# Mutating a minibinder against a bacterial amidase

The target is a bacterial N-acetylmuramoyl-L-alanine amidase.

Target sequence: MNKITIHSSATPASMDIGAKHIRQWHMAKGWHDIGYHWVIQRDGTLEKGRSTTLPGAHVKGHNRDNIGICLIGGMNAQHQPENNFTPAQMHTLQTALLLLTEHHSLGQQDIYAHNELNPNTSCPSFNLKQWLSRTFY

Starting binder sequence: MARRRIRRRRKIIEGPASNIPSPEMRKALRRFWEEEYGPIPEAQTDLKIKAFEDRDEDGKEIRRIIMEATRPER

Folding the sequences together gives this model.
């Protein structure tokens, strides 16, 4: 693993879903499994998605050796991008990144926002670099 | 006859409220990962993590992390 990429589900704050729902949506598109490796629910629960031994399906052209983490949220009720993630989600993201970077011998420079790898999206609807600078120093 | 095919292990890790988990908390997280999740083929295991701010019995702000690993019995 050479990268970690942070995504949002692009759903309203009121939509309380998890990996099970995203797996169903992705499989309905004809995929074999959820495209993300990890999902962080609105209550801050991190749960497993696709096995990290397999390439994800979360950033076209960048799926190999790239861990995909999806935060549930990222849109307002008008379907516009909004940073609406809960404090628990952000605490859990921090904890997951500490574990994953240590386990895979990665640094902060290896953590990407979806829109850094694909400029045609606003995903994940918050400034990842700013958050990282305040969280990891 | 009852069979134990699934092992669940849960760890609650507490530490000071701070911007990041303390060195002691990070060591405990790594130990749990290495002992209960990481060495087992990922297709056979599950992991849940939840981190949040809470208060201890004296009302002091703390960081609490709950980890739960589910894996085949060994």
């Amino acid at each position: 693993m050479n990268k970690i990429t942070i995504h949002s589900s692009a759903t309203p704050a009121s939509m309380d879903i998890g990996a099970k729902h995203i797996r169903q949506w992705h499989m309905a598109k004809g995929w074999h499994d959820i495209g993300y490796h990890w999902v962080i629910q609105r209550d801050g629960t991190l749960e497993k998605g696709r096995s990290t031994t397999l390439p994800g399906a979360h950033v076209k052209g960048h799926n190999r050796d790239n861990i995909g983490i999806c935060l549930i949220g990222g849109m307002n009720a008008q379907h516009q991008p909004e940073n609406n993630f809960t404090p628990a989600q952000m605490h859990t993201l921090q904890t997951a990144l500490l574990l994953l970077t240590e386990h895979h011998s990665l640094g902060q420079q290896d953590i990407y926002a979806h829109n850094e790898l694909n400029p045609n999206t606003s995903c994940p609807s918050f400034n990842l670099k700013q958050w990282l600078s305040r969280t990891f120093y | 006859m009852a069979r134990r095919r699934i092992r669940r292990r849960r760890k609650i890790i507490e530490g000071p409220a701070s911007n990041i988990p303390s060195p002691e908390m990070r060591k405990a997280l790594r130990r749990f990962w290495e002992e209960e999740y990481g060495p087992i083929p990922e297709a056979q295991t599950d992991l849940k993590i939840k981190a949040f701010e809470d208060r201890d019995e004296d009302g002091k702000e703390i960081r609490r992390i709950i980890m739960e690993a589910t894996r085949p019995e060994r």

All structures and binding changes here were predicted by computation, not measured.

## Trial 1

Relative to the starting design, mutating Pro21 to Ile made the predicted interaction stronger. In a binder loop, proline had rested against target Gln94 and Leu98; isoleucine kept both and also reached Thr95. Its branched, nonpolar side chain probably covered this target helix better, although the binder's neighbouring Ile20 lost packing. This variant became the reference, the design on which further mutations were made.

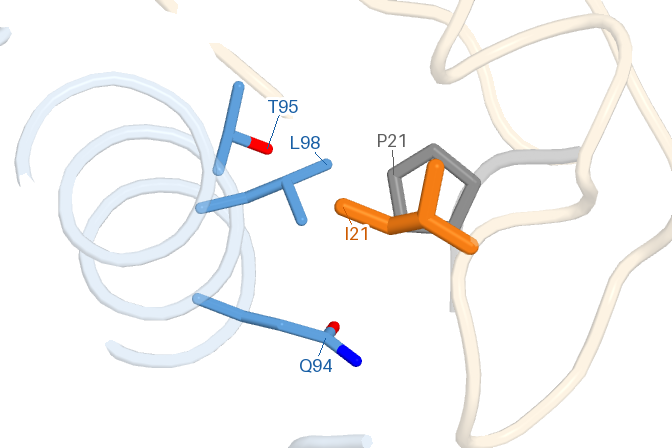
Pro21 to Ile beside target Gln94, Thr95 and Leu98, with the old side chain gray, the new one orange and target residues blue. The close-ups each come from a single predicted structure, whose polar contacts are dashed; only those that persist from model to model count as bonds in the text.

## Trial 2

Benchmarked against the reference, the Ile49 to Phe variant ranked lower for predicted binding. This position in the binder's second strand kept its packing and backbone hydrogen bonding with target Leu46, and the ring added target Thr92, Thr95, Ala96 and Leu99. However, binder Lys48 lost its salt bridge to target Glu47, and binder Ala51 its packing on target Thr92. The bulkier ring may have unsettled the strand, so Ile49 stayed.

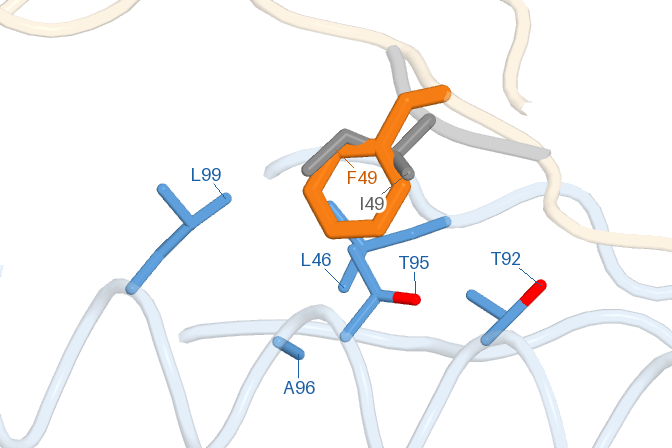
Ile49 to Phe with target Leu46, Thr92, Thr95, Ala96 and Leu99.

## Trial 3

With Tyr37 to Val, Glu42 to Trp, Ala51 to Lys and Phe52 to Met, the binder was predicted to rank far below the reference. It could not be placed reliably on the target. Previously, binder loop residue Glu42 had hydrogen-bonded to target Lys48, Ser51 and Thr52, while Ala51 sat against target His91 and Thr92. Large replacements might have crowded either site, but no single cause could be assigned.

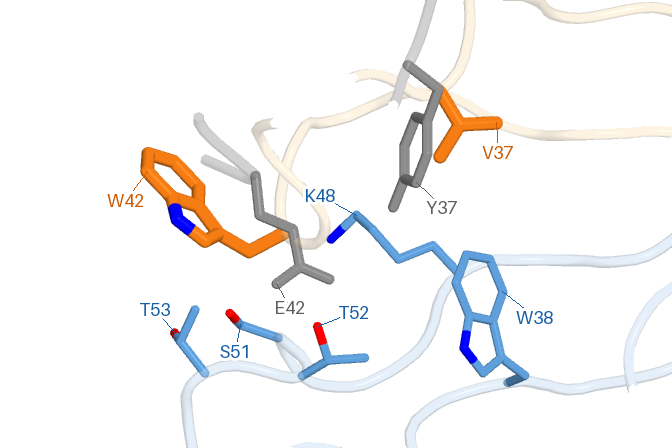
Glu42 to Trp and Tyr37 to Val near target Trp38, Lys48, Ser51 and Thr52.

## Trial 4

Under Leu29 to Ile, Glu42 to Gln, Leu47 to Val and Glu53 to Arg, predicted affinity fell sharply. Gln42 kept only its backbone hydrogen bond to target Lys48, Ile29 lost target Thr95, and the shorter Val47 merely grazed target Trp38. Arg53 still lay against target His91. These small losses may have added up, and the reference was kept.

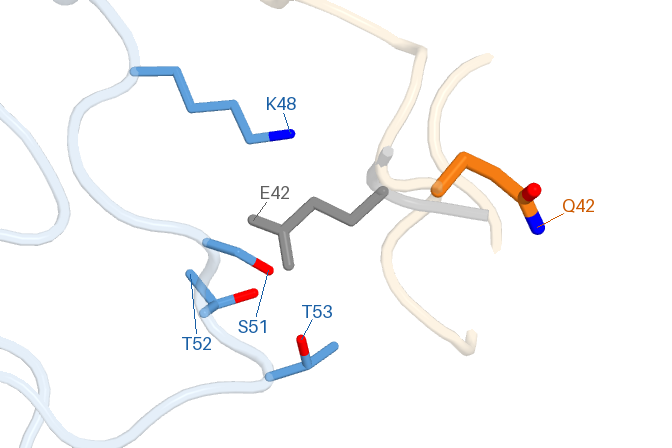
Glu42 to Gln with target Lys48, Ser51, Thr52 and Thr53.

## Trial 5

For Ile20 to Leu, Arg26 to Glu, Lys50 to Pro and Phe52 to Leu, the prediction was a large loss of affinity, with no dependable bound structure. Binder Lys50 had formed a salt bridge with target Asp43. Proline cannot supply that charge and tends to disrupt strands, making it a plausible but unproven culprit.

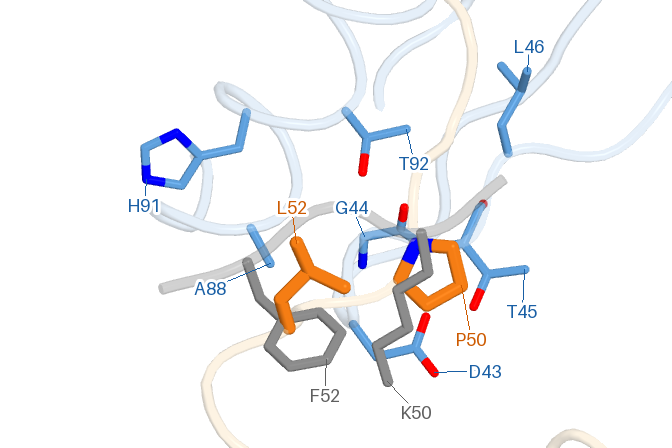
Lys50 to Pro and Phe52 to Leu, laid onto the earlier design's pose, near target Asp43, Gly44, Ala88 and His91.

## Trial 6

In the variant with Leu29 to Ala, Trp33 to Phe, Leu47 to Ile and Asp58 to Asn, predicted interaction was essentially unaffected. In the binder's first helix, Ala29 gave up most of its contact with target Thr95 and Leu99. Phe33 still packed against target Leu99 and His103 but could not hydrogen-bond to the histidine; binder Glu34 did so instead, perhaps compensating. Ile47 stayed on target Trp38, and position 58 made no lasting contact. None of these mutations was kept.

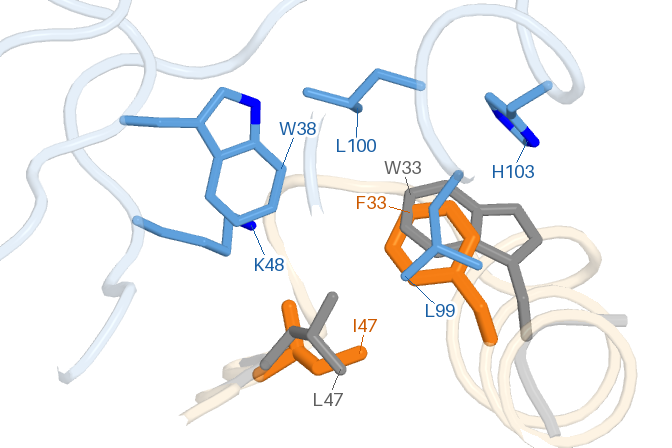
Trp33 to Phe and Leu47 to Ile with target Trp38, Leu99, Leu100 and His103.

## Trial 7

Relative to the reference, Leu47 to Ile alone left the predicted interaction about as strong. Both side chains packed from the binder's second strand onto target Trp38, suggesting that either nonpolar shape suited this ring. The reference kept leucine.

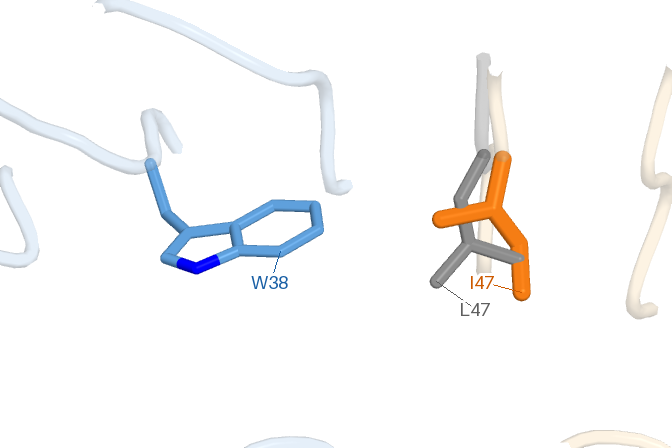
Leu47 to Ile beside target Trp38.

## Trial 8

Benchmarked against the reference, the variant with Arg26 to Val, Leu29 to Phe, Thr45 to Glu and Lys50 to Ala ranked far lower for predicted binding. Its placement was too uncertain to read contacts from. The mutations removed the charge that had paired with target Asp43 and reshaped the helix face that had met target Thr95, Leu98 and Leu99; either might have mattered.

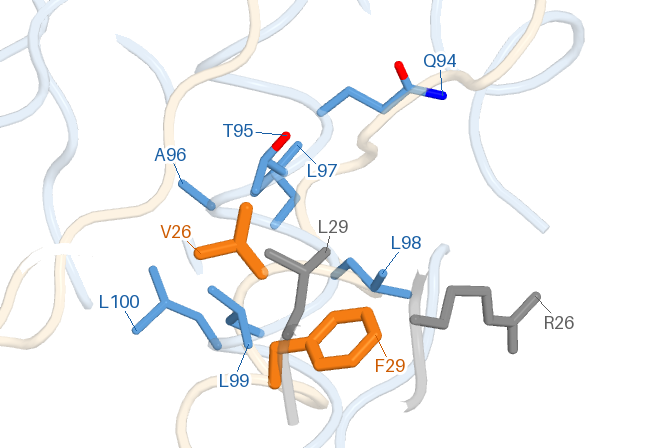
Leu29 to Phe and Arg26 to Val, laid onto the earlier design's pose, near target Thr95, Leu98 and Leu99.

## Trial 9

With Asn19 to Asp, Met25 to Glu, Trp33 to Phe and Glu53 to Leu, the binder was predicted to rank below the reference. Asp19 lost the loop's hydrogen bond to the backbone of target Arg134, probably because aspartate lacks asparagine's amide donor. Leu53 touched target His91 without offering a polar partner, and position 25 remained out of steady contact. Phe33 again lacked the bond to target His103, but its tolerance in trial 6 pointed toward the other mutations.

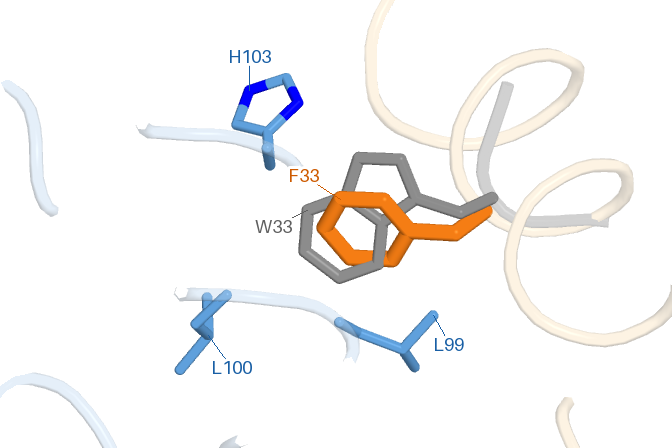
Trp33 to Phe with target Leu99, Leu100 and His103.

## Trial 10

Under Ile20 to Lys, Leu29 to Ala, Glu42 to Asp and Leu47 to Ile, predicted affinity hardly moved, and the reference stood. Lys20 lay on target Thr135 rather than Tyr137, Ala29 again shed packing, and Ile47 stayed on target Trp38. The shorter Asp42 lost the hydrogen bonds to target Lys48, Ser51 and Thr52, so that network was apparently dispensable here. New packing of binder Trp33 on target Trp38 and Leu100 may have offset the losses.

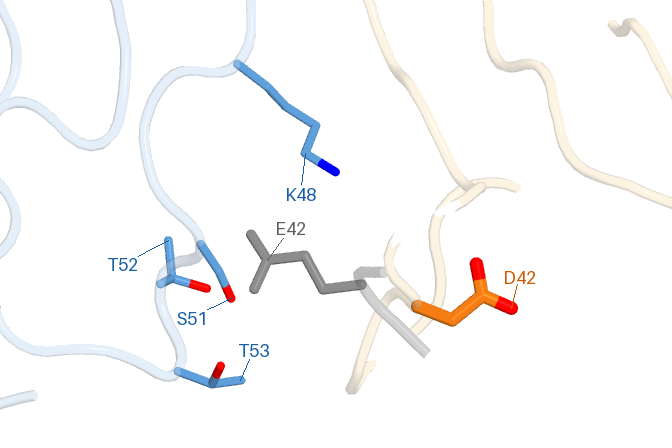
Glu42 to Asp with target Lys48, Ser51, Thr52 and Thr53.

## Trial 11

For Asn19 to Glu, Ile21 to Val, Tyr37 to Glu and Met67 to Lys, a large loss of affinity was predicted, and no trustworthy binding position emerged. Binder Tyr37 and Met67 had lightly touched target Trp38 and Leu99, respectively. Charges beside those nonpolar residues could have been costly, as could shortening Ile21.

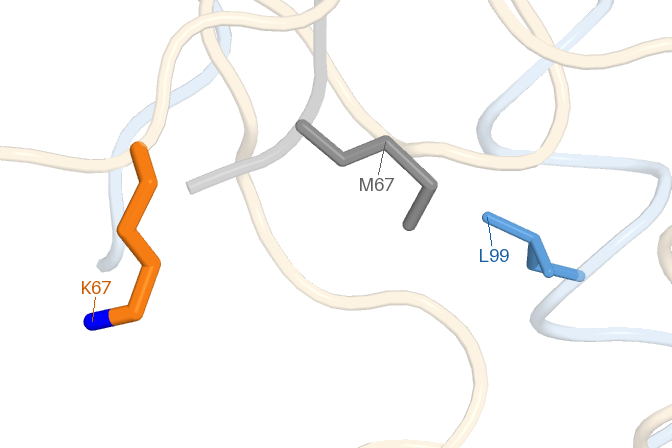
Met67 to Lys, laid onto the earlier design's pose, beside target Leu99.

## Trial 12

In the variant with Arg26 to Phe, Arg30 to Lys, Tyr37 to Arg and Glu42 to Asp, predicted interaction was strongly disfavoured. Phe26 spread over target Leu98, Leu99 and Glu102, and Lys30 preserved the salt bridge to that glutamate. Arg37 only brushed the target, and Asp42 again lost its hydrogen bonds. Binder Trp33 and Lys48 lost hold of target His103 and Glu47, respectively. Since the Asp42 and Trp33 losses were tolerated in trial 10, the contacts did not fully explain the drop.

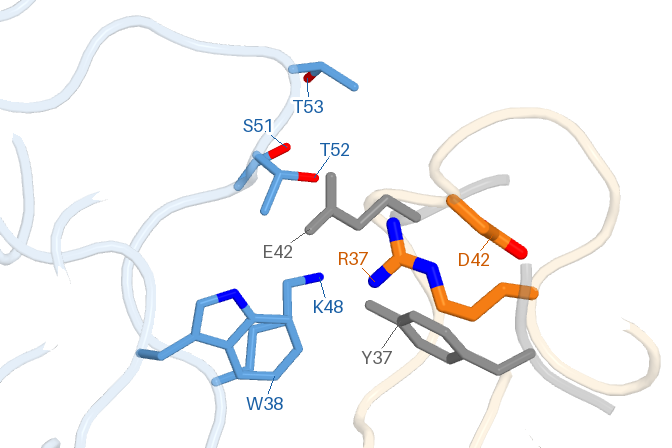
Glu42 to Asp and Tyr37 to Arg near target Trp38, Lys48, Ser51 and Thr52.

## Trial 13

Relative to the reference, Tyr37 to His, Glu42 to Lys, Thr45 to Ala and Leu47 to Met made the predicted interaction weaker. Lys42 made no steady contact, perhaps repelled by target Lys48, and Ala45 lost its backbone hydrogen bond to that lysine. His37 touched the target only lightly, while Met47 still covered target Trp38. The binder loop seemed to have loosened, and the variant was dropped.

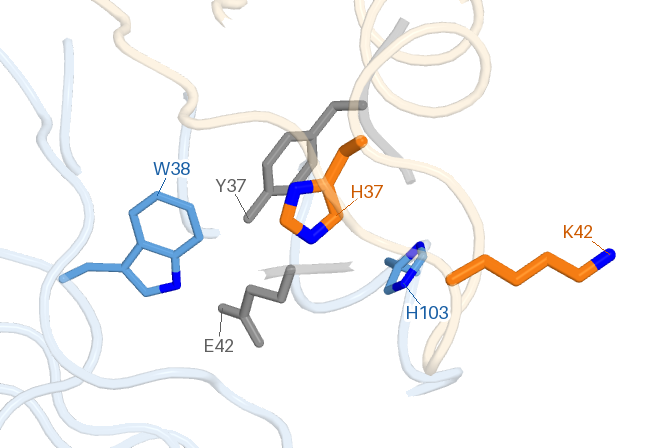
Glu42 to Lys and Tyr37 to His, with the old binder laid onto the new pose, and target Trp38 and His103.

## Trial 14

Benchmarked against the reference, the Ile20 to Lys variant ranked about equally for predicted binding and was not adopted. Both loop side chains rested on target Tyr137, so lysine's hydrocarbon stem could apparently stand in for isoleucine.

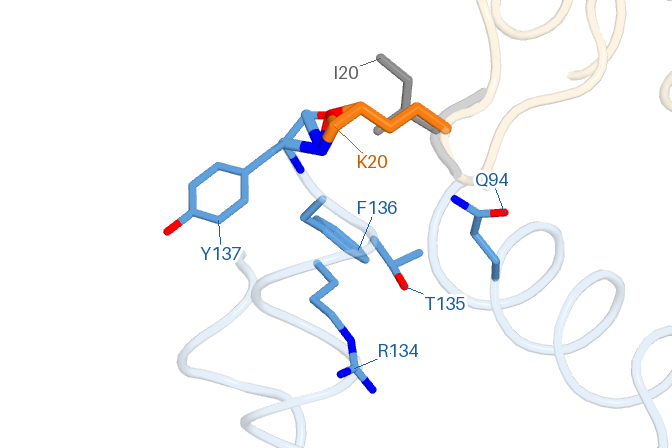
Ile20 to Lys near target Gln94, Arg134, Thr135 and Tyr137.

## Trial 15

With Ile20 to Lys, Arg26 to Lys, Leu47 to Ile and Glu53 to Asp, the binder was predicted to rank above the reference, and replaced it. Asp53, in the second strand, gained a hydrogen bond to target His91, which its shorter side chain perhaps met at a better angle. Lys26 stayed on target Leu98 but lost arginine's bond to the target Tyr137 backbone, and binder Ile21 no longer reached target Thr95. Lys20 and Ile47 kept their partners and had each been neutral alone. The gain therefore probably came from Asp53, Lys26 or the combination.

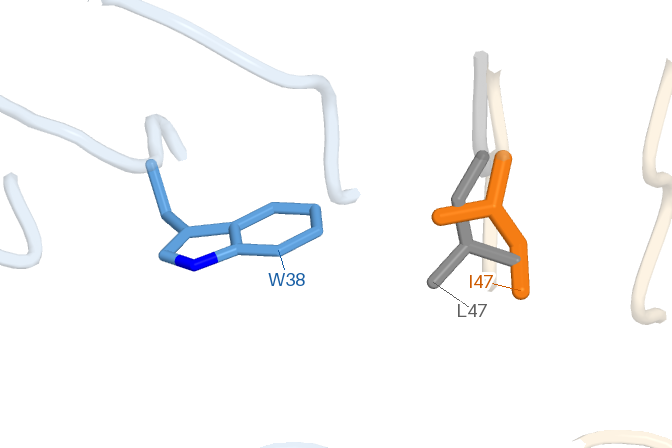
Leu47 to Ile against target Trp38.

## Trial 16

Under Lys20 to Tyr, Ile49 to Phe, Ala51 to Pro and Ile65 to Phe, predicted affinity dropped steeply, leaving no credible bound arrangement. Phe49 had already been unfavourable alone. Proline also lacks the backbone NH with which binder Ala51 may have bonded to target Thr92, and Phe65 might have crowded target Thr95.

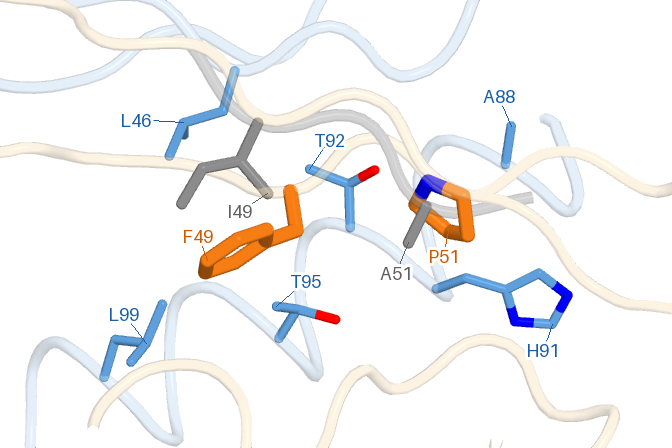
Ile49 to Phe and Ala51 to Pro, laid onto the earlier design's pose, near target Leu46, His91, Thr92 and Thr95.

## What the target wants from a binder

The best design came from trial 15, carrying Ile21 together with Lys20, Lys26, Ile47 and Asp53. It ranked far above the start for predicted binding, with a confidently modelled interface.

Final binder sequence: MARRRIRRRRKIIEGPASNKISPEMKKALRRFWEEEYGPIPEAQTDIKIKAFDDRDEDGKEIRRIIMEATRPER

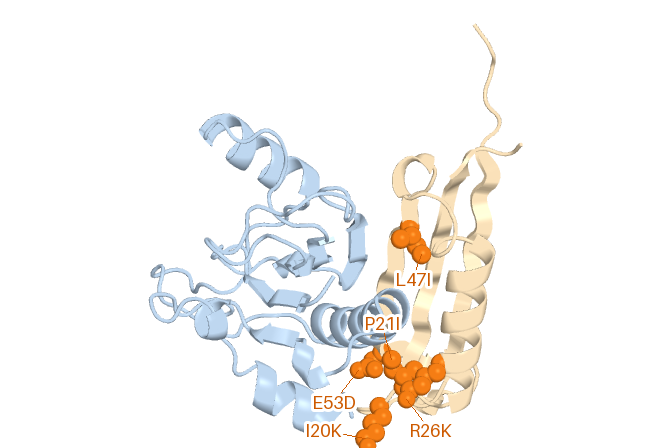
The final complex, with the target pale blue, the binder pale orange and side chains that differ from the start as orange spheres.

The predictions favoured nonpolar cover for the target helix running through Gln94 to His103: binder Ile21 on Gln94 and Leu98, and an aromatic residue at 33 on Leu99 and His103. Ile21 was the only mutation shown to help alone. They also favoured a binder strand paired with target Leu46, with Ile rather than Phe at 49, Leu or Ile at 47 against target Trp38, and a small Ala51 beside target Thr92.

Around this core, the favoured design matched charges, placing binder Arg30, Lys48 and Lys50 against target Glu102, Glu47 and Asp43, and binder Glu42 against target Lys48. Binder Asp53 hydrogen-bonded to target His91, and binder Asn19 to target Gln94 and Arg134. Binder positions 20 and 29 tolerated lysine and alanine, respectively.

The predictions argued against extra bulk at binder position 49 and, less certainly, against proline in that strand or replacing Tyr37, Lys50 or Ala51. Those last changes always accompanied poorer predicted binding, but were never tested alone.